# Nanobody variants against a rhodanese domain-containing protein

The target is a rhodanese domain-containing protein from leotiomyceta.

Target sequence: MAIANSASSPAPWHAAYPAPRNSQPEAIRREDVLEIMKLGQNKAGKDYVLVDLRRNDHEGGTIHGSINLPAQNLYPTIPTLYAIFKAAGLSKIIWYCSSSKGRGTRAASWFADYIEDQKDEQMQSLVLVEGIKG

Starting nanobody, numbered sequentially along the chain and not by an antibody scheme: QVQLQESGGGLVQAGGSLRLSCTTSGFTGNPNLVSWFRQAPGEEREFVGAIRFNSGRTDYADSVKGRFTISRDNAKNTFYLQMNSLKTEDTAVYYCARRSVLSPGPEYGVWGQGTQVTVSS

In silico complex, binder last:
Amino acid sequence: MAIANSASSPAPWHAAYPAPRNSQPEAIRREDVLEIMKLGQNKAGKDYVLVDLRRNDHEGGTIHGSINLPAQNLYPTIPTLYAIFKAAGLSKIIWYCSSSKGRGTRAASWFADYIEDQKDEQMQSLVLVEGIKG
Amino acid sequence: QVQLQESGGGLVQAGGSLRLSCTTSGFTGNPNLVSWFRQAPGEEREFVGAIRFNSGRTDYADSVKGRFTISRDNAKNTFYLQMNSLKTEDTAVYYCARRSVLSPGPEYGVWGQGTQVTVSS
């Protein structure tokens, strides 16, 4: 609970959740994402997913084929998302927002920590450098 | 561009120690996993050990467990392989490697040029 409320700004969107262990997750560039798409790495479907973390700023367009999971409520859903992504055979989970300087980096790091805790050697959690604006 | 460079190899007597370095550059963000491999003449490359950037957790091949230790510096662009109690069987070219984001497979897409370690009896 807030002890003194008189001059404080609103808490950051992630204040209720722990910090990730590593704040600088592995990253992927737009060029690399495009190359993965061109290579046809998915024999019967796709082996990656793009996750758009935006909520109210989503109106500027999206990357085709992405799913939208706003960052504000992401943390408690990570175990379930992992189970779904694992069952779907996904090996690359690519997180983005407008610039990926805050939400993208934190989401990618949280998910990477979970993958590590599961001792999963196959799945990668990647932040899209500079987000969609890039 | 993206590069890894190994250094610190040389000639050492059995029972001795060497410390190898792997310097990474050109990567965006920190690597999730950095691995060490070795290749003796006429053999395939063999996994030695790895370090996970997020947790610092390390894994080692059974043949080197207890003798080799992987670590990283505070700047997190240099990774080390400390090799103690060296045996003649440890003679090989040692490589560091990083997993490629472009490949769906287990291939390590970025490799250093290697550094020779020779252990004499």
């Amino acid at each position: 609970m807030a002890i003194a409320n008189s001059a404080s700004s609103p808490a950051p969107w992630h204040a209720a959740y722990p910090a990730p262990r590593n704040s600088q997750p592995e990253a992927i560039r737009r060029e690399d994402v495009l190359e993965i798409m061109k290579l046809g790495q998915n024999k019967a479907g796709k082996d990656y997913v793009l996750v758009d973390l935006r909520r109210n700023d989503h109106e500027g367009g999206t990357i085709h084929g992405s799913i939208n999971l706003p960052a504000q409520n992401l943390y408690p859903t990570i175990p379930t998302l992992y189970a779904i992504f694992k069952a779907a055979g996904l090996s690359k989970i690519i997180w983005y927002c407008s610039s990926s300087k805050g939400r993208g980096t934190r989401a990618a790091s949280w998910f990477a920590d979970y993958i590590e805790d599961q001792k999963d050697e196959q799945m990668q959690s990647l932040v899209l450098v500079e987000g969609i604006k890039g | 561009q993206v590069q890894l460079q190994e250094s610190g190899g040389g000639l050492v007597q059995a029972g001795g120690s060497l410390r190898l370095s792997c310097t990474t550059s050109g990567f965006t963000g920190n690597p999730n996993l950095v691995s060490w491999f070795r290749q003796a003449p006429g053999e395939e490359r063999e996994f030695v050990g790895a370090i996970r950037f997020n947790s610092g957790r390390t894994d080692y091949a059974d043949s080197v467990k207890g003798r080799f230790t992987i670590s990283r510096d505070n700047a997190k662009n240099t990774f080390y392989l400390q090799m103690n109690s060296l045996k003649t069987e440890d003679t090989a070219v040692y490589y560091c490697a990083r997993r490629s984001v472009l490949s769906p497979g287990p291939e390590y897409g970025v490799w250093g040029q290697g550094t020779q370690v020779t252990v004499s009896s």

All structures and binding effects described here are computational predictions, with no experimental measurements behind them.

## The CDR3 and CDR1 loops

The first step changes R to S at position 99, in the binder's CDR3, and the modelled interaction gets weaker. Neither design can be placed reliably on the target, so there are no contacts to compare. Serine gives up both the reach and the positive charge of arginine, and either might matter. The starting design remains the incumbent, the best so far, on which the next change is made.

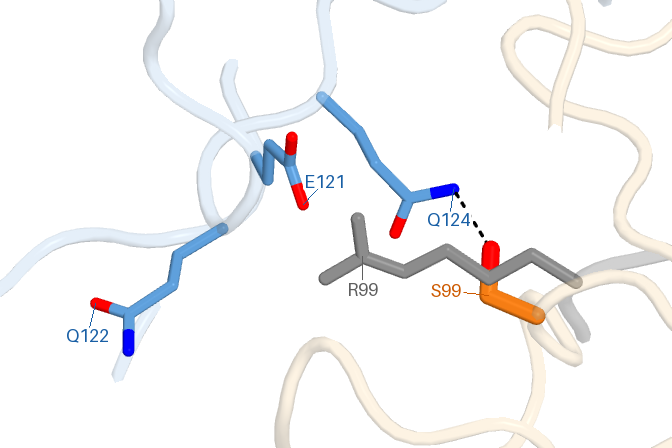
R to S at binder position 99, with the old side chain in gray, the new one in orange and target E121, Q122 and Q124 in blue. Here and below, any dashes link polar atoms that lie close in one sampled model; the text follows the consensus of the predictions, so the two can differ.

Changing N to Y at position 30, in CDR1, leaves the modelled interaction about the same. A small amide becomes a large aromatic ring, but the placement is uncertain before and after, so the structures offer no explanation. The incumbent keeps its asparagine.

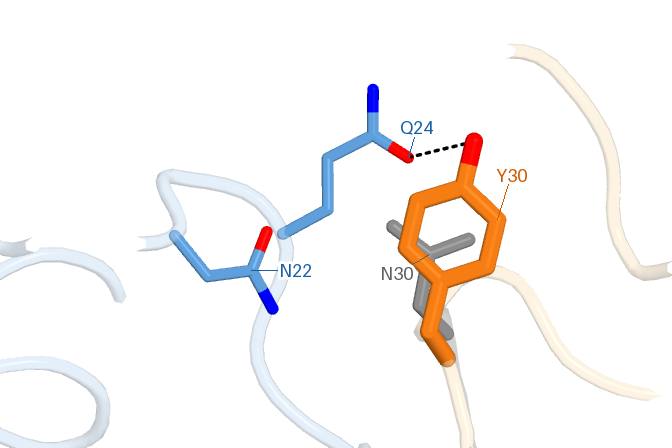
N to Y at binder position 30, shown with target N22 and Q24.

Back in CDR3, L to I at position 102 makes the modelled interaction stronger. The nanobody now has a well-defined position, with its I102 resting against target D32 and E35. Although both are acidic, their methylene groups offer some surface to a nonpolar neighbor. Isoleucine is the same size as leucine but branches closer to the backbone, which may favor an extended loop or fit this helical surface better. With no reliable view of the leucine's contacts, that remains an inference. This variant becomes the incumbent.

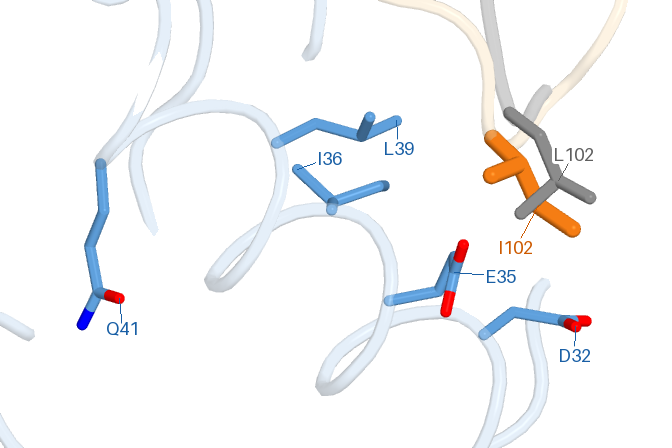
L to I at binder position 102, shown with target D32, E35, I36, L39 and Q41.

## Around target Q122, K92 and L126

The next step pairs S to K at position 55, in CDR2, with P to H at position 106, in CDR3, and the strength of the modelled interaction is essentially unchanged. Binder S55 hydrogen-bonds to target E116 through both its backbone and its hydroxyl. Lysine might seem a natural partner for that glutamate, yet it finds no lasting contact. Meanwhile, binder H106 lies against target Q122, as the proline does, and adds a hydrogen bond to it, while the backbone of binder N54 picks up target E116. Gains and losses may cancel, and neither change is kept.

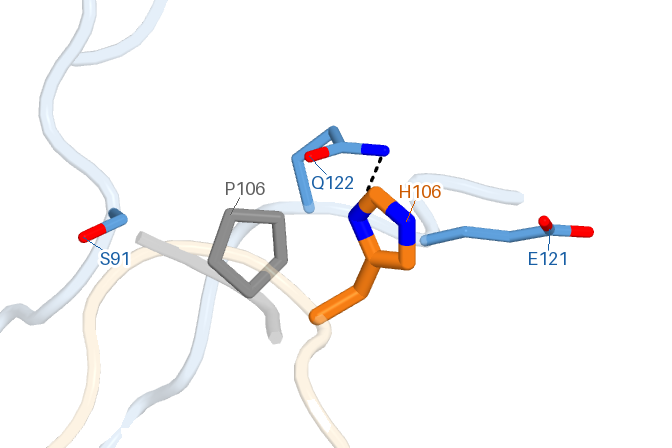
P to H at binder position 106, shown with target S91, E121 and Q122.

With V to M at position 34 and P to N at position 106, the modelled interaction again holds level. Neither valine nor methionine at binder position 34, in CDR1, engages the target consistently, and the new asparagine simply takes over the proline's contact with target Q122. That contact does not appear to require a proline ring. The incumbent stands.

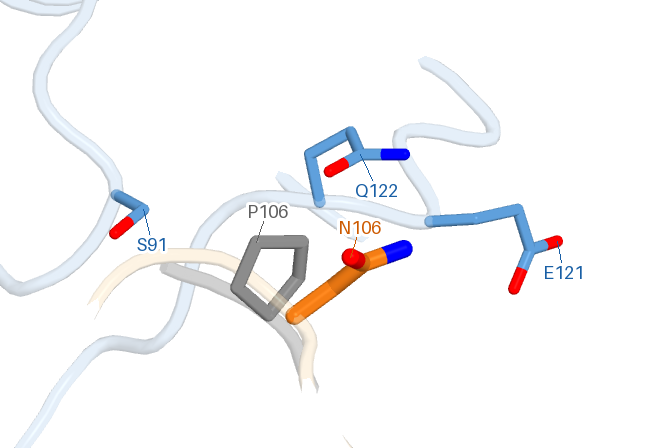
P to N at binder position 106, alongside target S91, E121 and Q122.

Changing S to F at position 103 makes no appreciable difference to the modelled interaction. This binder residue hydrogen-bonds to target K92 through its backbone, and the bond survives the swap. The ring adds contact with target L39, and binder R99 and S100 gain hydrogen bonds to target M123 and Q124, respectively. The contacts do not explain why these additions bring no benefit, and the serine stays.

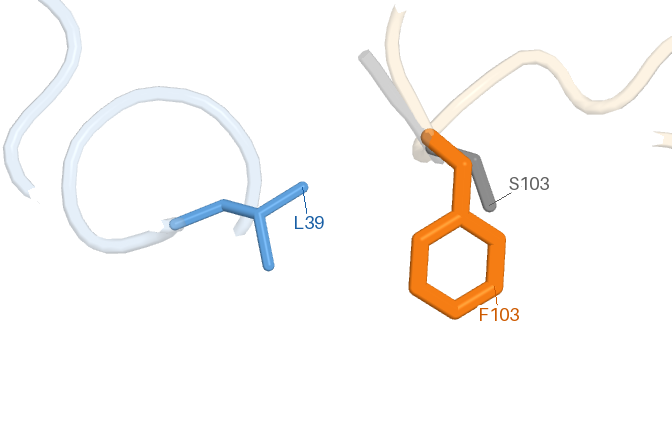
S to F at binder position 103, shown with target L39.

Next come T to F at position 28 and V to W at position 101, which together leave the modelled interaction about as strong as before. Binder T28 only grazes target A27 and V129, whereas the phenylalanine lies against target R29 and V129 and makes a main-chain hydrogen bond with A27. The tryptophan retains the valine's contacts with target E26, I28 and L126 and extends to D32. There seems to be room for larger rings here but little reward for them, and neither is carried forward.

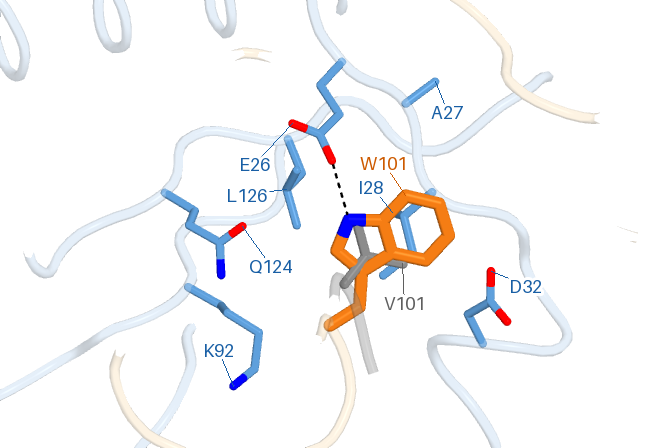
V to W at binder position 101, with target residues including E26, I28, D32 and L126.

## CDR2 and the target from D113 to E121

Within CDR2, N to S at position 54 and R to S at position 57 together make the modelled interaction much stronger. Binder N54 touches and hydrogen-bonds to target N22. The serine that replaces it sits against target R21, hydrogen-bonds to target D113 and E116, and also reaches E116 through its backbone. At binder position 57, the arginine's salt bridge to target E121 disappears, leaving a serine that only brushes target K119.

The effects spread across the interface. Binder L33, R52 and P104 gain contact with target E121, K119 and L39, respectively, while some contacts lapse, including the bond from the binder's S55 hydroxyl to target E116. A short hydroxyl side chain is well suited to carboxylates on a helix surface, and removing a long arginine may let the loop settle differently. This step cannot divide the credit between them, and both serines pass into the new incumbent.

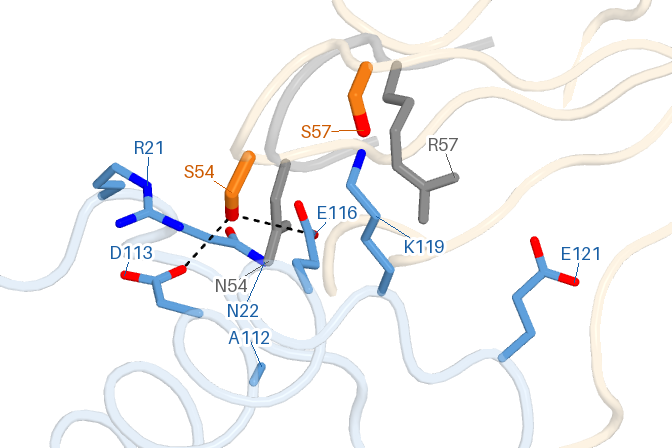
N to S at binder position 54 and R to S at position 57, with target residues including R21, N22, D113, E116, K119 and E121.

When R to Y at position 52 is combined with P to Q at position 106, the modelled interaction weakens. Binder R52 lies along target E116 and K119 and forms a salt bridge with E121. Tyrosine keeps the packing but exchanges the salt bridge for a hydrogen bond to the backbone of target K119, while the new glutamine still touches target Q122. Elsewhere, binder T28, F53 and S54 lose their packing against target A27, N22 and R21, respectively. Satisfying the tyrosine hydroxyl may shift CDR2 at its neighbors' expense, though the glutamine could also contribute. Both changes are dropped.

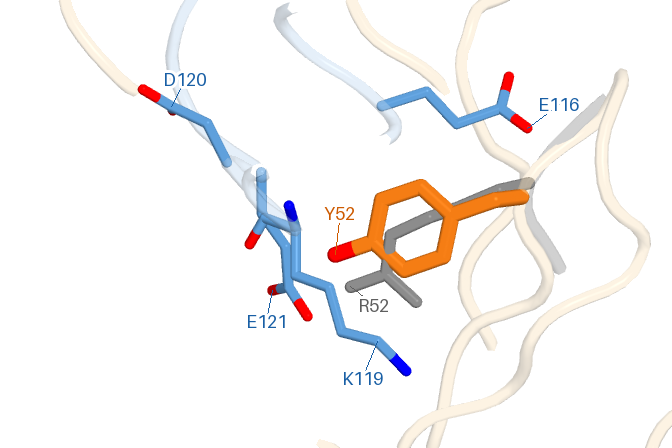
R to Y at binder position 52, shown with target E116, K119, D120 and E121.

The following step changes P to K at position 31 and S back to N at position 54, and the modelled interaction becomes far weaker. The nanobody no longer has a dependable placement, so only the old contacts can be read: binder P31 skims target E26, and binder S54 bonds to target D113 and E116. Losing the serine is a plausible cost, but an earlier incumbent docks with asparagine there. Removing the proline may also loosen CDR1, since its ring restrains the backbone even where it hardly meets the target. The incumbent is unchanged.

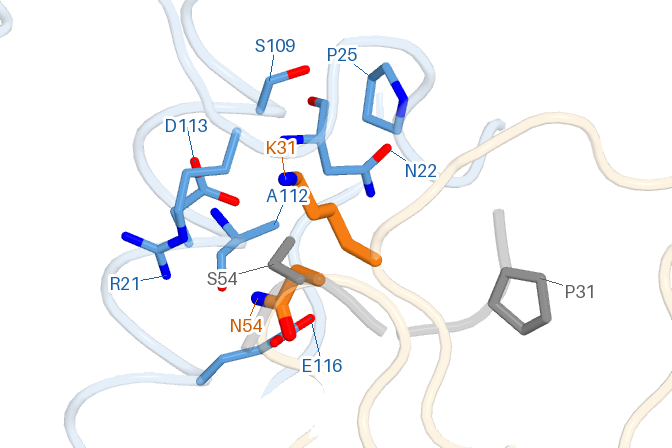
S to N at binder position 54 and P to K at position 31, with the variant laid onto the earlier design's pose, near target residues including R21, N22, P25, D113 and E116.

Combining T to N at position 28 with R to F at position 52 gives a stronger modelled interaction. The asparagine does what the threonine does in the incumbent, touching target A27 and pairing with it backbone to backbone. The phenylalanine gives up the salt bridge and spreads its ring across target E116, K119, D120 and E121. Binder S55 regains its side-chain bond to target E116 and the backbone of binder S100 bonds to target Q124, although binder S54 loses its side-chain bonds to target D113 and E116.

Position 52 shows the more obvious difference, but neither change is tested alone. Since tyrosine and phenylalanine both forfeit the salt bridge, its loss cannot account for their opposite outcomes. A plain ring may fit the nonpolar parts of these charged residues better because it has no hydroxyl to satisfy. Both changes join the incumbent.

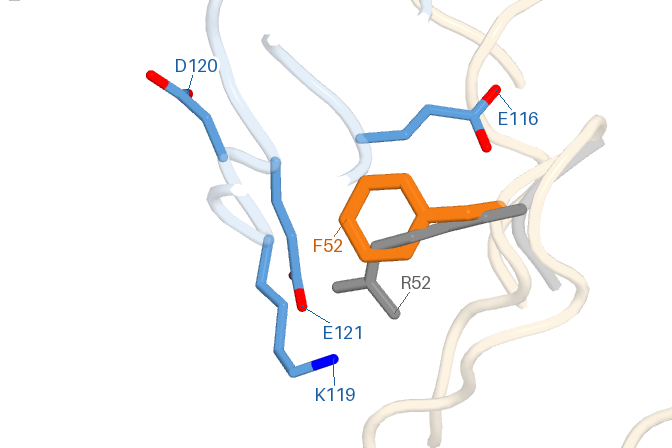
R to F at binder position 52, shown with target E116, K119, D120 and E121.

## CDR1 and the target around Q24, A112 and E121

Changing N to Y at position 30 along with F to R at position 53 leaves the modelled interaction roughly where it is. Binder N30 hydrogen-bonds to target N22 and holds the backbone of target Q24 through both its side chain and its main chain, whereas the tyrosine merely leans on Q24. The new arginine, replacing a ring that rests on target N22, makes its own hydrogen bonds to N22 and the Q24 backbone. It may be taking over the asparagine's role. Neither change is retained.

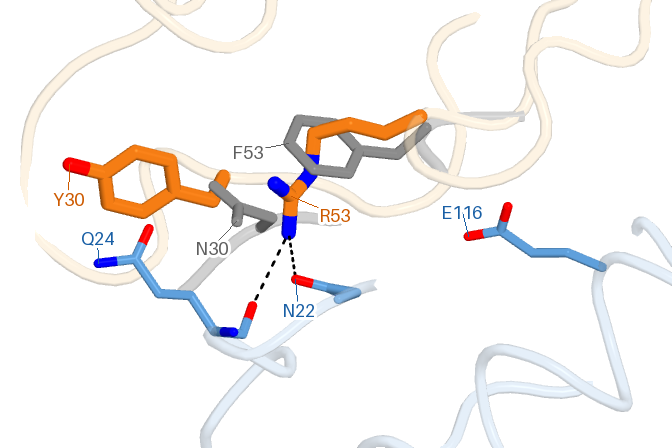
N to Y at binder position 30 and F to R at position 53, shown with target N22, Q24 and E116.

With G to K at position 29 and L to N at position 33, the modelled interaction gets weaker. Binder G29 lightly touches target Q24, P25 and E26, and the lysine makes no persistent contact. Binder N33 keeps the leucine's contact with target E121 and adds a hydrogen bond to its backbone. However, the main-chain bond between binder N28 and target A27 is lost, as is the contact of binder F53 with target N22. Glycine may permit a turn that lysine disfavors, or the amide may replace leucine's nonpolar packing poorly. The paired changes leave this open, and the incumbent stays.

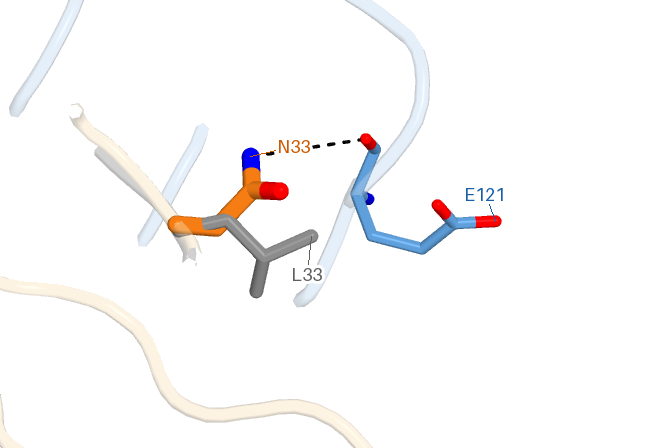
L to N at binder position 33, shown with target E121.

Made alone on this incumbent, N to Y at position 30 neither strengthens nor weakens the modelled interaction appreciably. The asparagine's side-chain bonds to target N22 and Q24 go, but the tyrosine preserves the main-chain bond to Q24 and lies against that residue. Binder S54 also gains hydrogen bonds to target R21, D113 and E116. The amide therefore looks replaceable even without an arginine at binder position 53, perhaps because nearby contacts adjust. The tyrosine is not adopted.

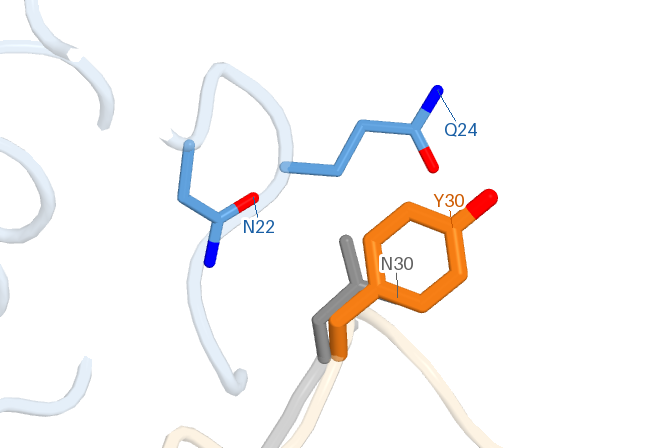
N to Y at binder position 30, alongside target N22 and Q24.

A change of N to R at position 32 weakens the modelled interaction. Binder N32 fits against target A112 and E116 and hydrogen-bonds to the A112 backbone. Arginine still touches target A112, but extends to I115 and bonds to the backbones of target D120 and M123 instead. As this is the only change, the loss traces to position 32. The compact amide probably suits the helix surface better, and the new bonds may not repay the cost of confining a long, charged side chain. The asparagine is kept.

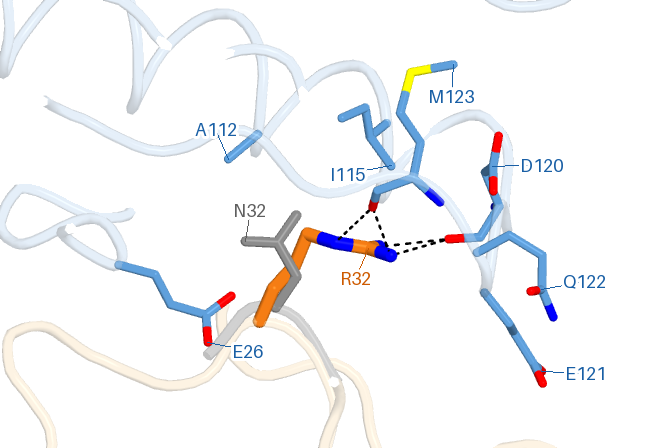
N to R at binder position 32, with target residues including A112, I115, D120 and M123.

## The interface as a whole

The best design of the series carries T to N at position 28, R to F at position 52, N to S at position 54, R to S at position 57 and L to I at position 102. Its modelled interaction is far stronger than that of the starting nanobody, and its interface is predicted with confidence.

Final sequence: QVQLQESGGGLVQAGGSLRLSCTTSGFNGNPNLVSWFRQAPGEEREFVGAIFFSSGSTDYADSVKGRFTISRDNAKNTFYLQMNSLKTEDTAVYYCARRSVISPGPEYGVWGQGTQVTVSS

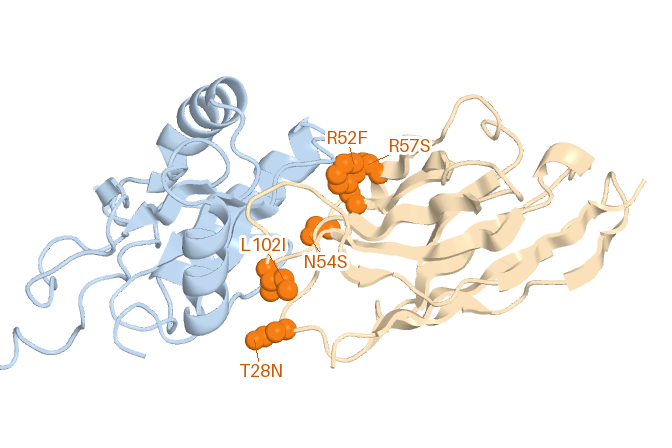
The whole final complex, with the target in pale blue, the binder in pale orange and the side chains that differ from the start as orange spheres.

In CDR3, the predictions favor a loop that binds largely through its main chain, with binder S100, S103, P104 and G105 hydrogen-bonding to the patch formed by target S91, K92 and Q124. Binder R98 forms a salt bridge with target E26. Arginine is preferred to serine at binder position 99, where it reaches target E121, Q122 and Q124, and isoleucine is preferred to leucine at position 102, against target D32. Variants with aromatic rings at binder positions 101 or 103, or polar replacements for P106, show no predicted gain.

In CDR2, the favored combination is phenylalanine at position 52, lying across the target from E116 to E121, with serines at 54, 55 and 57. Binder S54 and S55 hold target E116. Charge matching is a poor guide here, since both steps that strengthen the modelled interaction in this loop remove an arginine salt bridge to target E121.

In CDR1, the predictions favor main-chain bonds from binder positions 28 and 30 to target A27 and Q24, with some latitude in the side chains, and a compact asparagine at position 32 against target A112. Arginine there is best avoided. Binder G29, P31 and L33 are also worth keeping, though that evidence comes only from paired changes. Overall, the predictions favor short polar side chains and well-placed nonpolar ones that preserve the backbone hydrogen bonds, and they give little reward for added bulk or positive charge alone.